# Reading an interface one mutation at a time: binders for a TnsA endonuclease domain

The target is a TnsA endonuclease N-terminal domain-containing protein from Nostocales.

Target sequence: MENDPEVLEYYYQLPPFKIQYKNAVGRNISHYHTPNFFVLRSTGAIWEEWKTVKALERLVLKYPGRYQKTETRHWHSLPEEAYAATYGLIYNICTNA

Starting binder, the first parent sequence: MLLAKELRRKVFGGYDVDIYAEYDPEERTIEIYINVYVKGASERLQDELASRITRVVKNFLRKYNISIDIAMEFDPKKGILNIEIMINIKN

Backbone model:
Amino acid sequence: MENDPEVLEYYYQLPPFKIQYKNAVGRNISHYHTPNFFVLRSTGAIWEEWKTVKALERLVLKYPGRYQKTETRHWHSLPEEAYAATYGLIYNICTNA
Amino acid sequence: MLLAKELRRKVFGGYDVDIYAEYDPEERTIEIYINVYVKGASERLQDELASRITRVVKNFLRKYNISIDIAMEFDPKKGILNIEIMINIKN
């Protein structure tokens, strides 16, 4: 990240943001998330979350409402993406591939 | 685990809690499971606890790039606020 020429600035030690959803039995879940980085690129501002592939494979099974795999080695977090979009921002899951 | 002890002391000092923590060094993941035995857990209380947990974790791991996930679910029948914390360490 530090040496990526598309990156204008980046920040860490971010404040958390909150999402709410219901689990399978209808009980309310409050989820507080602190992403790894907030990155300013020429194309826009992005929250970046970094996880290993092994962790993501487990999380898709454990929390299918939060983590989704769309193709080989490509993951989404639809609730976080929706939250970011309300502020005109992007949320990406990145891996150490 | 020292982080779990720090959380018990700094966040949960006035609460009846069970804390279980594990670390996976290969995945660089800390998972902490907490049951807080309370009659009620308002959204304000949950927000306050999350803020305190986040602050303690960030300070304890201040030399690392981390992400933090805190999920809270209150079971009013059992009087248990379940808290699940996952911390991913990048460097």
């Amino acid at each position: 990240m530090e040496n990526d020429p598309e990156v204008l600035e980046y920040y860490y030690q971010l404040p958390p943001f909150k999402i709410q959803y219901k689990n399978a039995v209808g009980r309310n879940i409050s989820h507080y998330h602190t992403p790894n980085f907030f990155v300013l690129r020429s194309t826009g501002a992005i929250w970046e979350e970094w996880k290993t592939v092994k962790a993501l494979e487990r999380l898709v099974l454990k929390y299918p409402g939060r983590y989704q795999k769309t193709e080989t080695r490509h993951w989404h977090s639809l609730p976080e993406e929706a939250y970011a979009a309300t502020y005109g921002l992007i949320y990406n899951i990145c891996t150490n591939a | 685990m020292l982080l779990a002890k720090e959380l018990r002391r700094k966040v949960f000092g006035g609460y009846d809690v069970d804390i279980y923590a594990e670390y996976d060094p290969e995945e660089r993941t800390i998972e902490i499971y907490i049951n807080v035995y309370v009659k009620g857990a308002s959204e304000r209380l949950q927000d306050e606890l999350a803020s305190r947990i986040t602050r303690v974790v960030k300070n304890f791991l201040r030399k690392y790039n981390i992400s933090i996930d805190i999920a809270m679910e209150f079971d009013p029948k059992k009087g248990i606020l379940n808290i699940e914390i996952m911390i991913n360490i990048k460097n």

The structures and outcomes below are all computed, not measured: each mutation's effect is inferred from how a structure prediction model rates the interface.

## p.Gln46Asn and p.Lys90Glu

Weaker or stronger: the binder with p.Gln46Asn in helix 2 and p.Lys90Glu in the loop near the C-terminus? Weaker, by prediction, so the parent sequence stays.

In the parent, Gln46 only grazes the target's Ser30 and Tyr32, while Lys90 packs against the target's Phe37 and Trp50. In the mutant, Asn46 does pack on Tyr32, but Glu90 makes only light contact with Asn36 and Trp50. Binder Ile68 also loses a backbone hydrogen bond to His33. A likely reason is that the packing lost at position 90 outweighs the little gained at 46, though the two mutations are not tested apart.

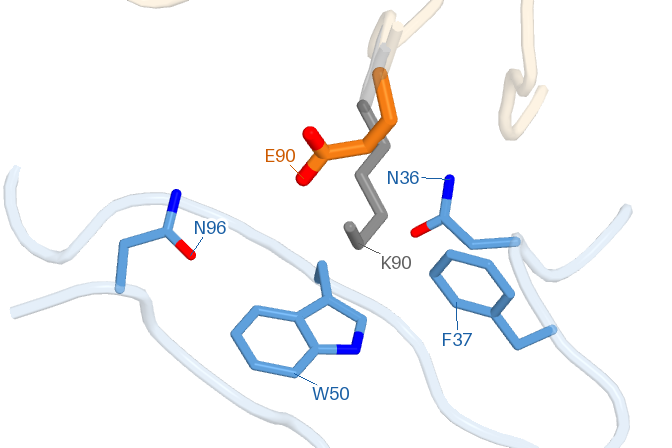
Close-up of p.Lys90Glu, with the old side chain in gray, the new one in orange and target residues Asn36, Phe37, Trp50 and Asn96 in blue. In every panel, a dashed line is a polar contact in that particular model; some don't hold up in repeat predictions, and the text doesn't count them.

## p.Glu31Lys and p.Phe74Tyr

How does the mutant with p.Glu31Lys in strand 2 and p.Phe74Tyr in strand 3 stack up against the parent sequence on predicted binding? Behind it, so neither mutation is kept.

Glu31 starts with a salt bridge to the target's Arg58. Lys31 instead places a positive charge close to that arginine, and like charges repel, which probably contributes to the loss. Phe74 touches the target's Arg27 only lightly, and Tyr74 has no lasting contact at all. Nearby, binder Asp24 picks up a salt bridge with Arg58 and Glu27 packs on it, but the prediction still falls short.

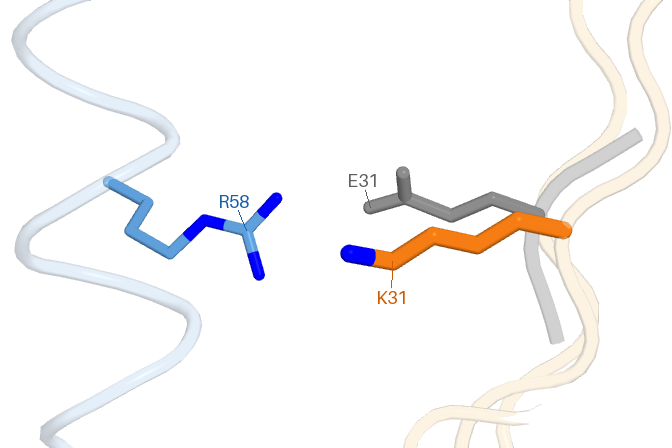
Close-up of p.Glu31Lys beside target residue Arg58.

## p.Gln46Phe and p.Asp75Leu

Label the mutant with p.Gln46Phe in helix 2 and p.Asp75Leu in strand 3 as gain, loss or neutral with respect to binding. A gain, the model predicts, and both mutations carry forward into a new parent sequence.

Where Gln46 made only passing contact, Phe46 packs on the target's Lys18, Ser30, His31 and Tyr32. Asp75 gives up its salt bridge with Arg27, yet Leu75 packs on the same arginine. The whole pose shifts too. Binder Glu43 gains a hydrogen bond to Ser30, Ser67 packs on Thr34, and Ile68 makes a backbone hydrogen bond to Thr34. In exchange, Glu27 no longer packs on Lys54, Glu31 loses its bridge to Arg58, and Asp47 loses a backbone hydrogen bond to Tyr32. The broad aromatic surface of Phe46 is a plausible source of the improvement, but Leu75 arrives with it and may share the credit.

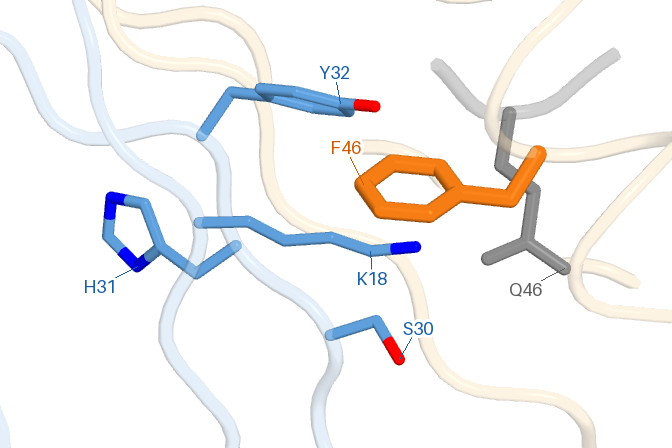
Close-up of p.Gln46Phe with target residues Lys18, Ser30, His31 and Tyr32.

## p.Ile34Val, p.Met72Ile and p.Lys90Tyr

Weaker or stronger: the binder with p.Ile34Val in strand 2, p.Met72Ile in strand 3 and p.Lys90Tyr in the C-terminal loop? Weaker, the model expects, and the parent sequence is unchanged.

Position 34 has no steady target contact before or after. Ile72 keeps the backbone pairing with the target's Ser30 and adds packing on Tyr32. Lys90, which in the shifted pose bonds to the backbone of Tyr12, becomes a tyrosine that packs on Asn36 and Trp50 and bonds to the backbone of Trp50. Binder Asp47 and Ile70 also gain contact with Tyr32. Against all this, Phe46 stops packing on Lys18 and Ser30. That loss of aromatic packing may be what costs the mutant, though no single mutation can be blamed.

## p.Asp69Ala, p.Glu73Gln and p.Glu84Gln

How does the mutant with p.Asp69Ala and p.Glu73Gln in strand 3 and p.Glu84Gln in strand 4 compare with the parent sequence? Far behind it in predicted binding, so nothing is carried over.

In the parent, Asp69 hydrogen-bonds to and packs on the target's His31 and His33, and also bonds to the backbone of Thr34. Glu73 bridges to Arg27, bonds to Asn23 and packs on Arg27 and Ile29. Glu84 bonds to Tyr63. For the mutant, the model finds no placement it trusts, so there are no new contacts to read. Three negative charges vanish from a surface that meets arginine and histidine, which probably matters, but their separate shares are unknown.

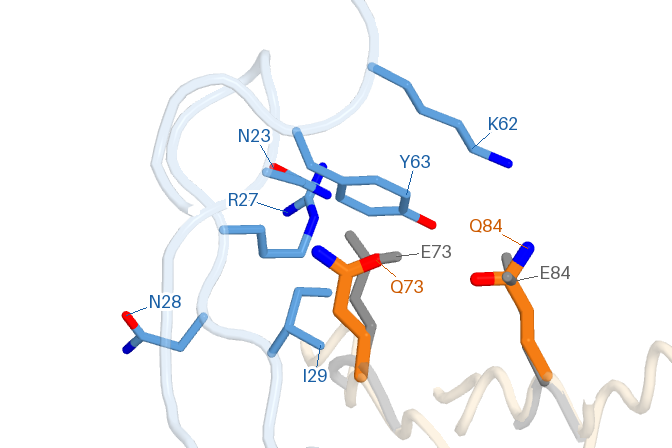
Close-up of p.Glu73Gln and p.Glu84Gln, the mutant laid onto the parent's pose, with target residues Asn23, Arg27, Asn28, Ile29, Lys62 and Tyr63.

## p.Glu73Val and p.Lys90Tyr

Is the mutant with p.Glu73Val in strand 3 and p.Lys90Tyr in the C-terminal loop a gain, a loss or neutral? Roughly neutral in predicted binding, which is not enough to replace the parent sequence.

Val73 gives up the salt bridge with the target's Arg27, the hydrogen bond to Asn23 and the packing on Ile29, keeping only packing on Arg27. Tyr90 trades a bond to the backbone of Tyr12 for a light touch on Asn36. That so much can go at so little predicted cost suggests that nonpolar contact with the long arginine side chain can stand in for charge here.

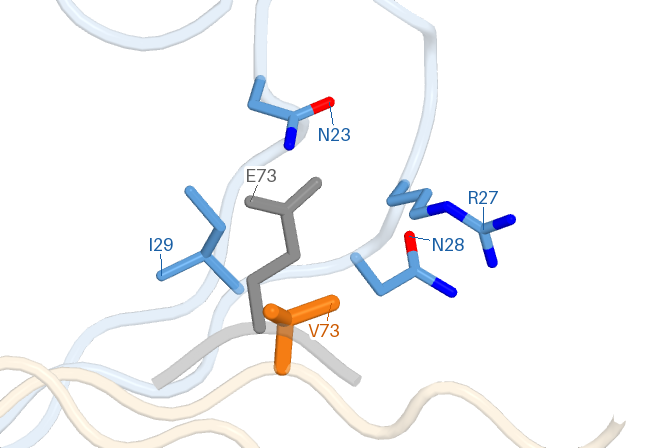
Close-up of p.Glu73Val with target residues Asn23, Arg27, Asn28 and Ile29.

## p.Ser51Ala and p.Lys90Tyr

Weaker or stronger: the binder with p.Ser51Ala in helix 2 and, again, p.Lys90Tyr? Far weaker, by prediction, and the parent sequence remains.

Ser51 has no steady contact with the target, and Lys90 bonds only to the backbone of Tyr12. The mutant's position on the target cannot be predicted with confidence. Tyr90 has just appeared in a mutant that holds level, so it is not ruinous in every setting. The contacts do not explain this collapse.

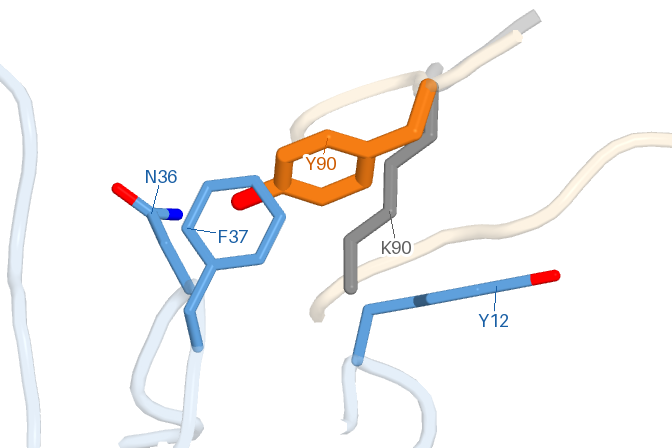
Close-up of p.Lys90Tyr, the mutant laid onto the parent's pose, with target residues Tyr12, Asn36 and Phe37.

## p.Asp47Gln and p.Met72Lys

How does the mutant with p.Asp47Gln in helix 2 and p.Met72Lys in strand 3 fare beside the parent sequence? Far behind on predicted binding, so both mutations are dropped.

Asp47 makes a salt bridge with the target's Lys18 and a hydrogen bond to Tyr32. Met72 pairs backbone to backbone with Ser30. No dependable pose emerges for the mutant. Glutamine is neutral and cannot replace the salt bridge, a probable part of the problem, but the new lysine may be equally at fault.

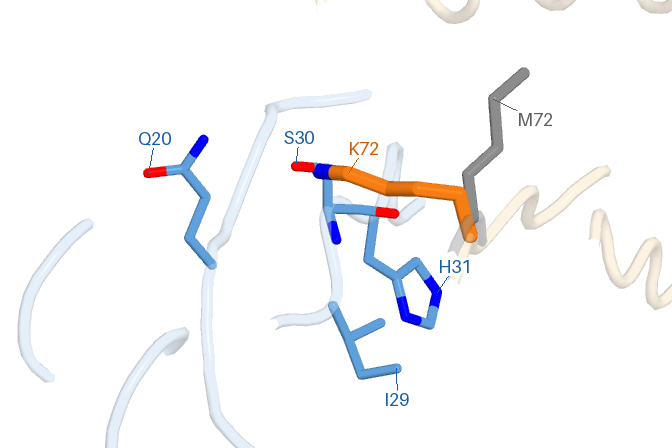
Close-up of p.Met72Lys, the mutant laid onto the parent's pose, with target residues Gln20, Ile29, Ser30 and His31.

## p.Glu43Asp and p.Tyr64Lys

Gain, loss or neutral: the mutant with p.Glu43Asp in helix 2 and p.Tyr64Lys in a loop? A large predicted loss, leaving the parent sequence in place.

Glu43 is busy: it packs on the target's Lys18, forms a salt bridge with it, and hydrogen-bonds to Gln20 and Ser30. Tyr64 has no steady target contact. The model cannot seat the mutant reliably. Aspartate keeps the charge but is shorter, so it may not reach all three partners, although Lys64 is not cleared of blame.

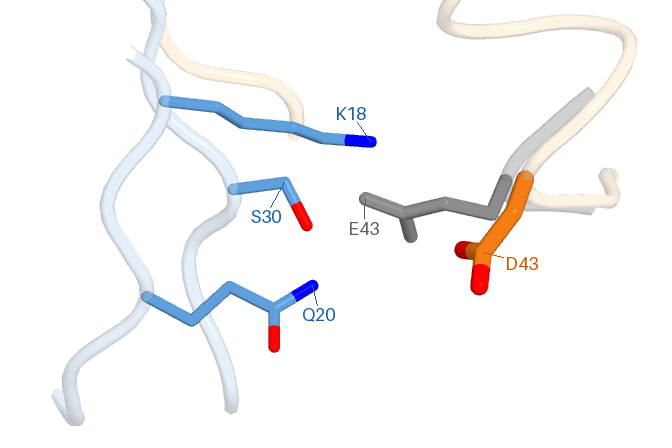
Close-up of p.Glu43Asp, the mutant laid onto the parent's pose, with target residues Lys18, Gln20 and Ser30.

## p.Glu43Asp and p.Met86Glu

Weaker or stronger: the binder with the same p.Glu43Asp, now joined by p.Met86Glu in strand 4? Much weaker, the model predicts, and the parent sequence holds.

Met86 has no steady target contact in this parent, while Glu43 still has its full set with Lys18, Gln20 and Ser30. Once more the predicted pose is too uncertain to read. Asp43 is common to this mutant and the previous one, which fits the idea that the shorter side chain is a poor substitute, but a new partner comes with it each time.

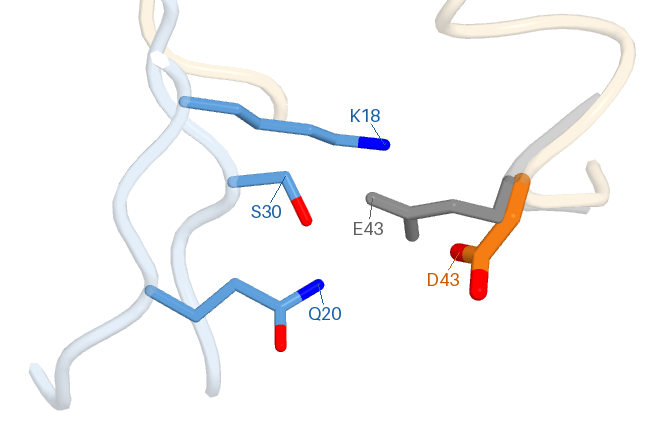
Close-up of p.Glu43Asp in the mutant that also carries p.Met86Glu, laid onto the parent's pose, with target residues Lys18, Gln20 and Ser30.

## p.Glu43Tyr, p.Ile68Phe and p.Leu75Phe

How does the mutant with p.Glu43Tyr in helix 2 and p.Ile68Phe and p.Leu75Phe in strand 3 rank against the parent sequence? Far behind it, by prediction, so none of the three is adopted.

Tyr43 replaces the residue that bridges to the target's Lys18. Ile68 contributes a backbone hydrogen bond to Thr34, and Leu75 packs on Arg27. The mutant has no trustworthy pose. Tyrosine carries no negative charge to offer Lys18, a reasonable suspect, but three mutations at once leave the cause open.

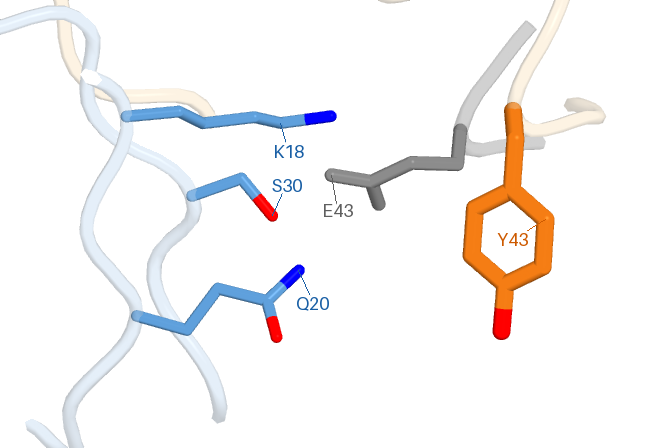
Close-up of p.Glu43Tyr, the mutant laid onto the parent's pose, with target residues Lys18, Gln20 and Ser30.

## p.Glu31Phe, p.Glu73Val and p.Lys90Tyr

Label the mutant with p.Glu31Phe in strand 2, p.Glu73Val in strand 3 and p.Lys90Tyr in the C-terminal loop: gain, loss or neutral? A predicted gain, and all three mutations join the new parent sequence.

Val73 again keeps only its packing on the target's Arg27. Tyr90 now hydrogen-bonds to Asn36 instead of the backbone of Tyr12. The Val73 and Tyr90 pair alone holds level with the same parent, so adding Phe31 is what separates this mutant from that one. Yet position 31 has no steady target contact before or after, so the contacts do not show how Phe31 helps.

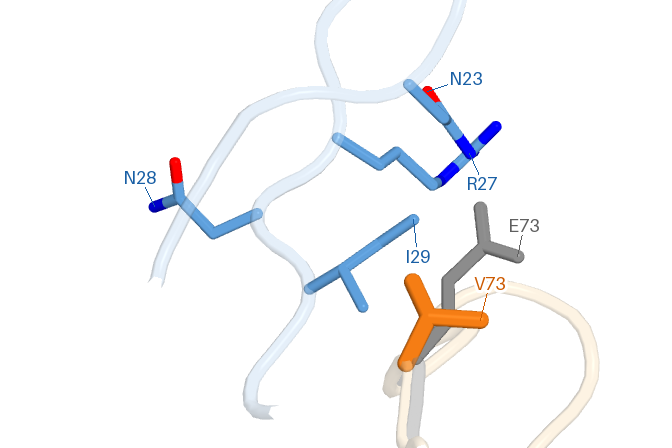
Close-up of p.Glu73Val in the mutant that also carries p.Glu31Phe, with target residues Asn23, Arg27, Asn28 and Ile29.

## p.Val38Glu, p.Ser51Ala and p.Lys58Gln

Weaker or stronger: the binder with p.Val38Glu in a loop and p.Ser51Ala and p.Lys58Gln in helix 2? Neither, according to the prediction, so the parent sequence stays.

Positions 38 and 51 lack steady target contact throughout. Gln58, replacing a lysine without any, packs on the target's Gln13 and bonds to the backbone of Leu14. Elsewhere, binder Glu26 packs on Lys54, Asp47 on Tyr32 and Thr54 on Pro16, while Glu27 loses its bond to Thr52 and Glu43 loses its packing on Lys18 and its bond to Gln20. Gains and losses may simply offset each other. Ala51 is evidently tolerable in this company.

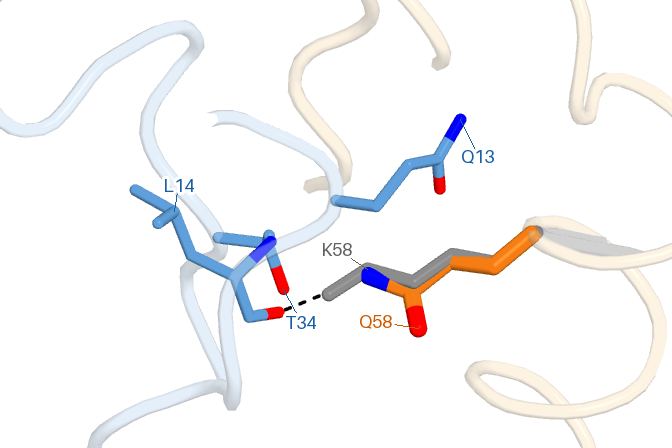
Close-up of p.Lys58Gln, the parent laid onto the mutant's pose, with target residues Gln13, Leu14 and Thr34.

## p.Lys58Gln, p.Met72Ile and p.Met86Glu

How does the mutant with p.Lys58Gln in helix 2, p.Met72Ile in strand 3 and p.Met86Glu in strand 4 stack up? Far behind the parent sequence in predicted binding, and it is set aside.

This one has contacts to inspect. Gln58 again meets Gln13 and Leu14, and Glu86 forms salt bridges with the target's Arg58 and Lys62. But the pose shifts: the backbone pairing at position 72 moves from Ser30 to Tyr32, and both Glu43 and Phe46 stop packing on Lys18. Glu27 exchanges its bond to Thr52 for packing on Lys54, alongside Glu26, and Phe31 packs on Arg58. New salt bridges apparently do not repay the disturbance around Lys18.

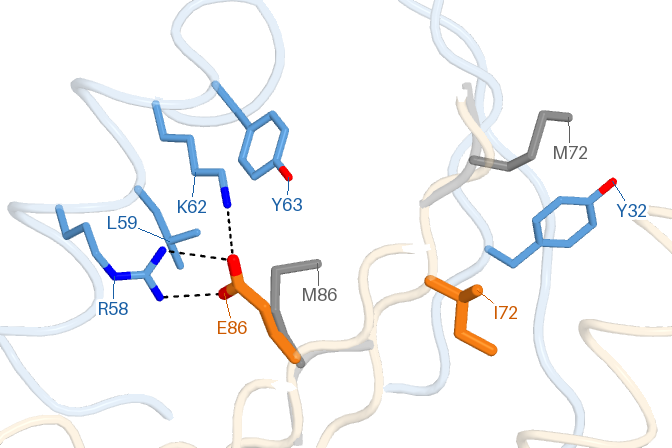
Close-up of p.Met72Ile and p.Met86Glu, the parent laid onto the mutant's pose, with target residues Tyr32, Arg58, Leu59, Lys62 and Tyr63.

## p.Asn35Asp, p.Met72Ile and p.Met86Glu

Gain, loss or neutral: the mutant with p.Asn35Asp in strand 2, alongside the same p.Met72Ile and p.Met86Glu? A large loss, by prediction, with no change to the parent sequence.

Asn35 has no steady target contact, Met72 pairs with the backbone of Ser30, and Met86 lightly touches His31. This time the model commits to no pose. Ile72 and Glu86 are shared with the previous mutant, so that pair looks suspect, but the contacts cannot say which one matters.

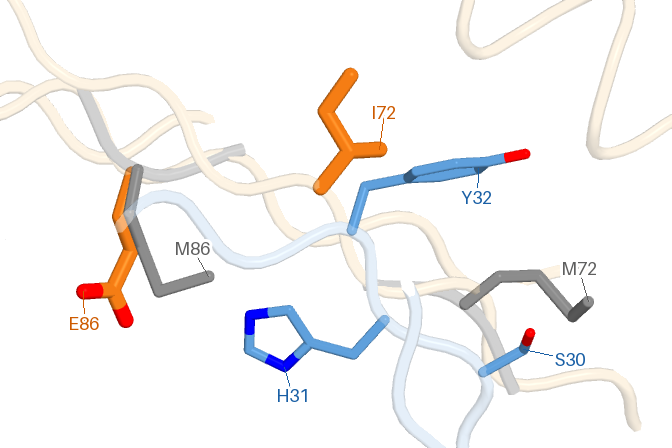
Close-up of p.Met72Ile and p.Met86Glu in the mutant that also carries p.Asn35Asp, laid onto the parent's pose, with target residues Ser30, His31 and Tyr32.

## p.Val57Ile, p.Asp69Ser and p.Met72Ile

Weaker or stronger: the binder with p.Val57Ile in helix 2 and p.Asp69Ser and p.Met72Ile in strand 3? Far weaker, the model predicts, so the parent sequence survives.

Val57 does not steadily touch the target. Asp69 does a great deal, bonding to and packing on His31 and His33 and bonding to the backbone of Thr34. The mutant's pose is unresolved. Serine can hydrogen-bond but has no charge, which may be why it fails to stand in for aspartate, with Ile72 a possible accomplice.

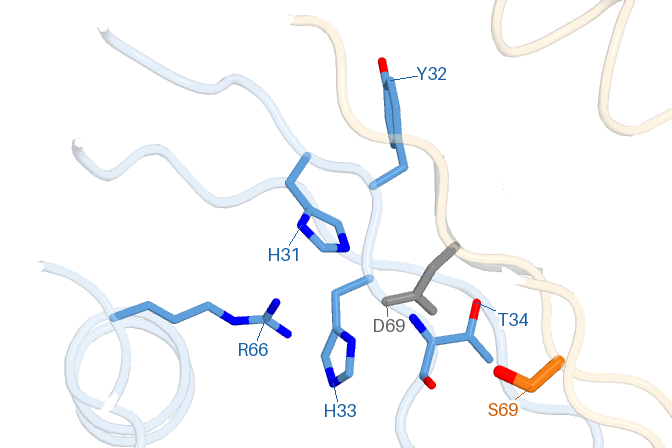
Close-up of p.Asp69Ser, the mutant laid onto the parent's pose, with target residues His31, Tyr32, His33, Thr34 and Arg66.

## p.Phe46Met and p.Leu75Phe

How does the mutant with p.Phe46Met in helix 2 and p.Leu75Phe in strand 3 compare with the parent sequence? Far behind, on predicted binding, and neither mutation is kept.

Phe46 packs on the target's Lys18, Ser30 and Tyr32, and Leu75 packs on Arg27. The model gives no reliable pose for the replacements. Methionine is nonpolar but lacks an aromatic ring, so it may cover this patch less well. Phe75 also appears in an earlier failure, so it remains a second suspect.

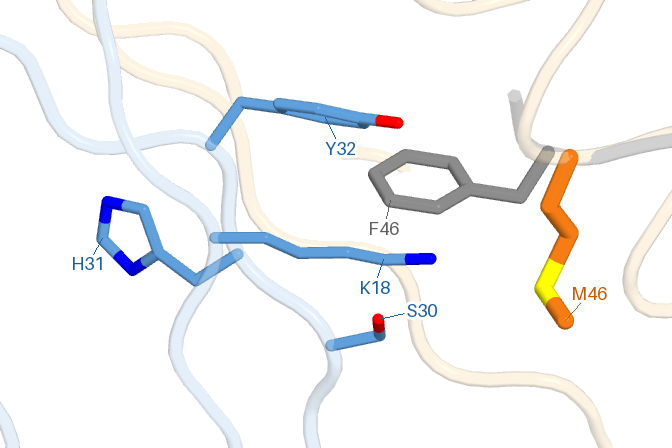
Close-up of p.Phe46Met, the mutant laid onto the parent's pose, with target residues Lys18, Ser30, His31 and Tyr32.

## p.Glu27Ile, p.Glu43Asp and p.Asp47Pro

Is the mutant with p.Glu27Ile in a loop and p.Glu43Asp and p.Asp47Pro in helix 2 a gain, a loss or neutral? A large predicted loss, and the parent sequence stands.

All three positions are in use: Glu27 bonds to the target's Thr52, Glu43 serves Lys18, Gln20 and Ser30, and Asp47 bridges to Lys18 and bonds to Tyr32. No confident placement survives. Proline tends to disrupt helices, so Pro47 could harm the binder's own fold as well as remove a charge, but the three effects cannot be separated.

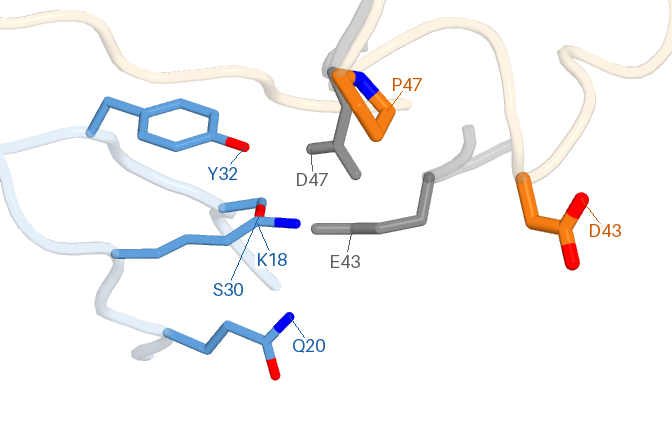
Close-up of p.Glu43Asp and p.Asp47Pro, the mutant laid onto the parent's pose, with target residues Lys18, Gln20, Ser30 and Tyr32.

## p.Ala50Asp, p.Ala71Leu and p.Tyr90Leu

Weaker or stronger: the binder with p.Ala50Asp in helix 2, p.Ala71Leu in strand 3 and p.Tyr90Leu in the C-terminal loop? Far weaker, by prediction, so the parent sequence is retained.

Ala50 packs on the target's Tyr32, Ala71 packs on His31, and Tyr90 bonds to Asn36. The mutant's pose is again indeterminate. Both alanines sit directly against the target, so larger side chains may not fit there, though the loss of Tyr90 could also contribute.

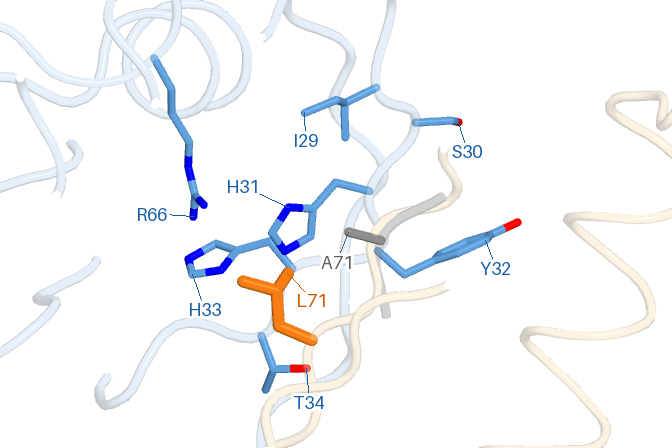
Close-up of p.Ala71Leu, the mutant laid onto the parent's pose, with target residues Ile29, Ser30, His31, Tyr32, His33, Thr34 and Arg66.

## The best predicted design

The best design is the mutant that brought in Phe31, Val73 and Tyr90 on top of Phe46 and Leu75. It is predicted to bind far more strongly than the starting binder, with a confident interface.

Final binder: MLLAKELRRKVFGGYDVDIYAEYDPEERTIFIYINVYVKGASERLFDELASRITRVVKNFLRKYNISIDIAMVFLPKKGILNIEIMINIYN

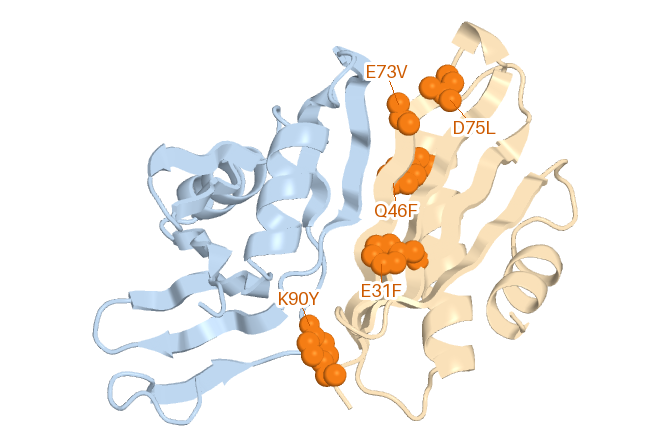
The whole final complex, with the target in pale blue, the binder in pale orange and the side chains that differ from the start shown as orange spheres.

## What this target wants from a binder

The predictions favor a helix 2 that brings both charge and an aromatic ring. Glu43 and Asp47 answer the target's Lys18 and also reach polar neighbors. Every replacement tried at either position coincides with a large predicted loss, even the conservative Asp43, though always in company. Between them, position 46 favors phenylalanine, which covers Lys18, Ser30 and Tyr32; asparagine and methionine both appear in weaker mutants.

Strand 3 lines up along the target's residues 30 to 34 through backbone bonds from Ile68, Ile70 and Met72. Asp69 appears to need its negative charge beside His31 and His33, since alanine and serine both accompany collapses. Met72 is best left alone: isoleucine and lysine occur only in weaker mutants, never by themselves. Small residues seem wise at 50 and 71, on the evidence of one combined mutant.

At Arg27, modest nonpolar side chains serve well: Val73 and Leu75 are both in the best design, whereas Phe75 appears twice in poor company. Position 90 depends on context. Tyrosine belongs to the best design but also to weaker ones, and glutamate and leucine appear only in losses. Phe31 helps for reasons the contacts do not reveal.

What to avoid, then, is stripping acids from the Lys18 and histidine contacts, placing positive charge near Arg58, or adding salt bridges at the edge, as Glu86 does, if the central pose shifts to accommodate them.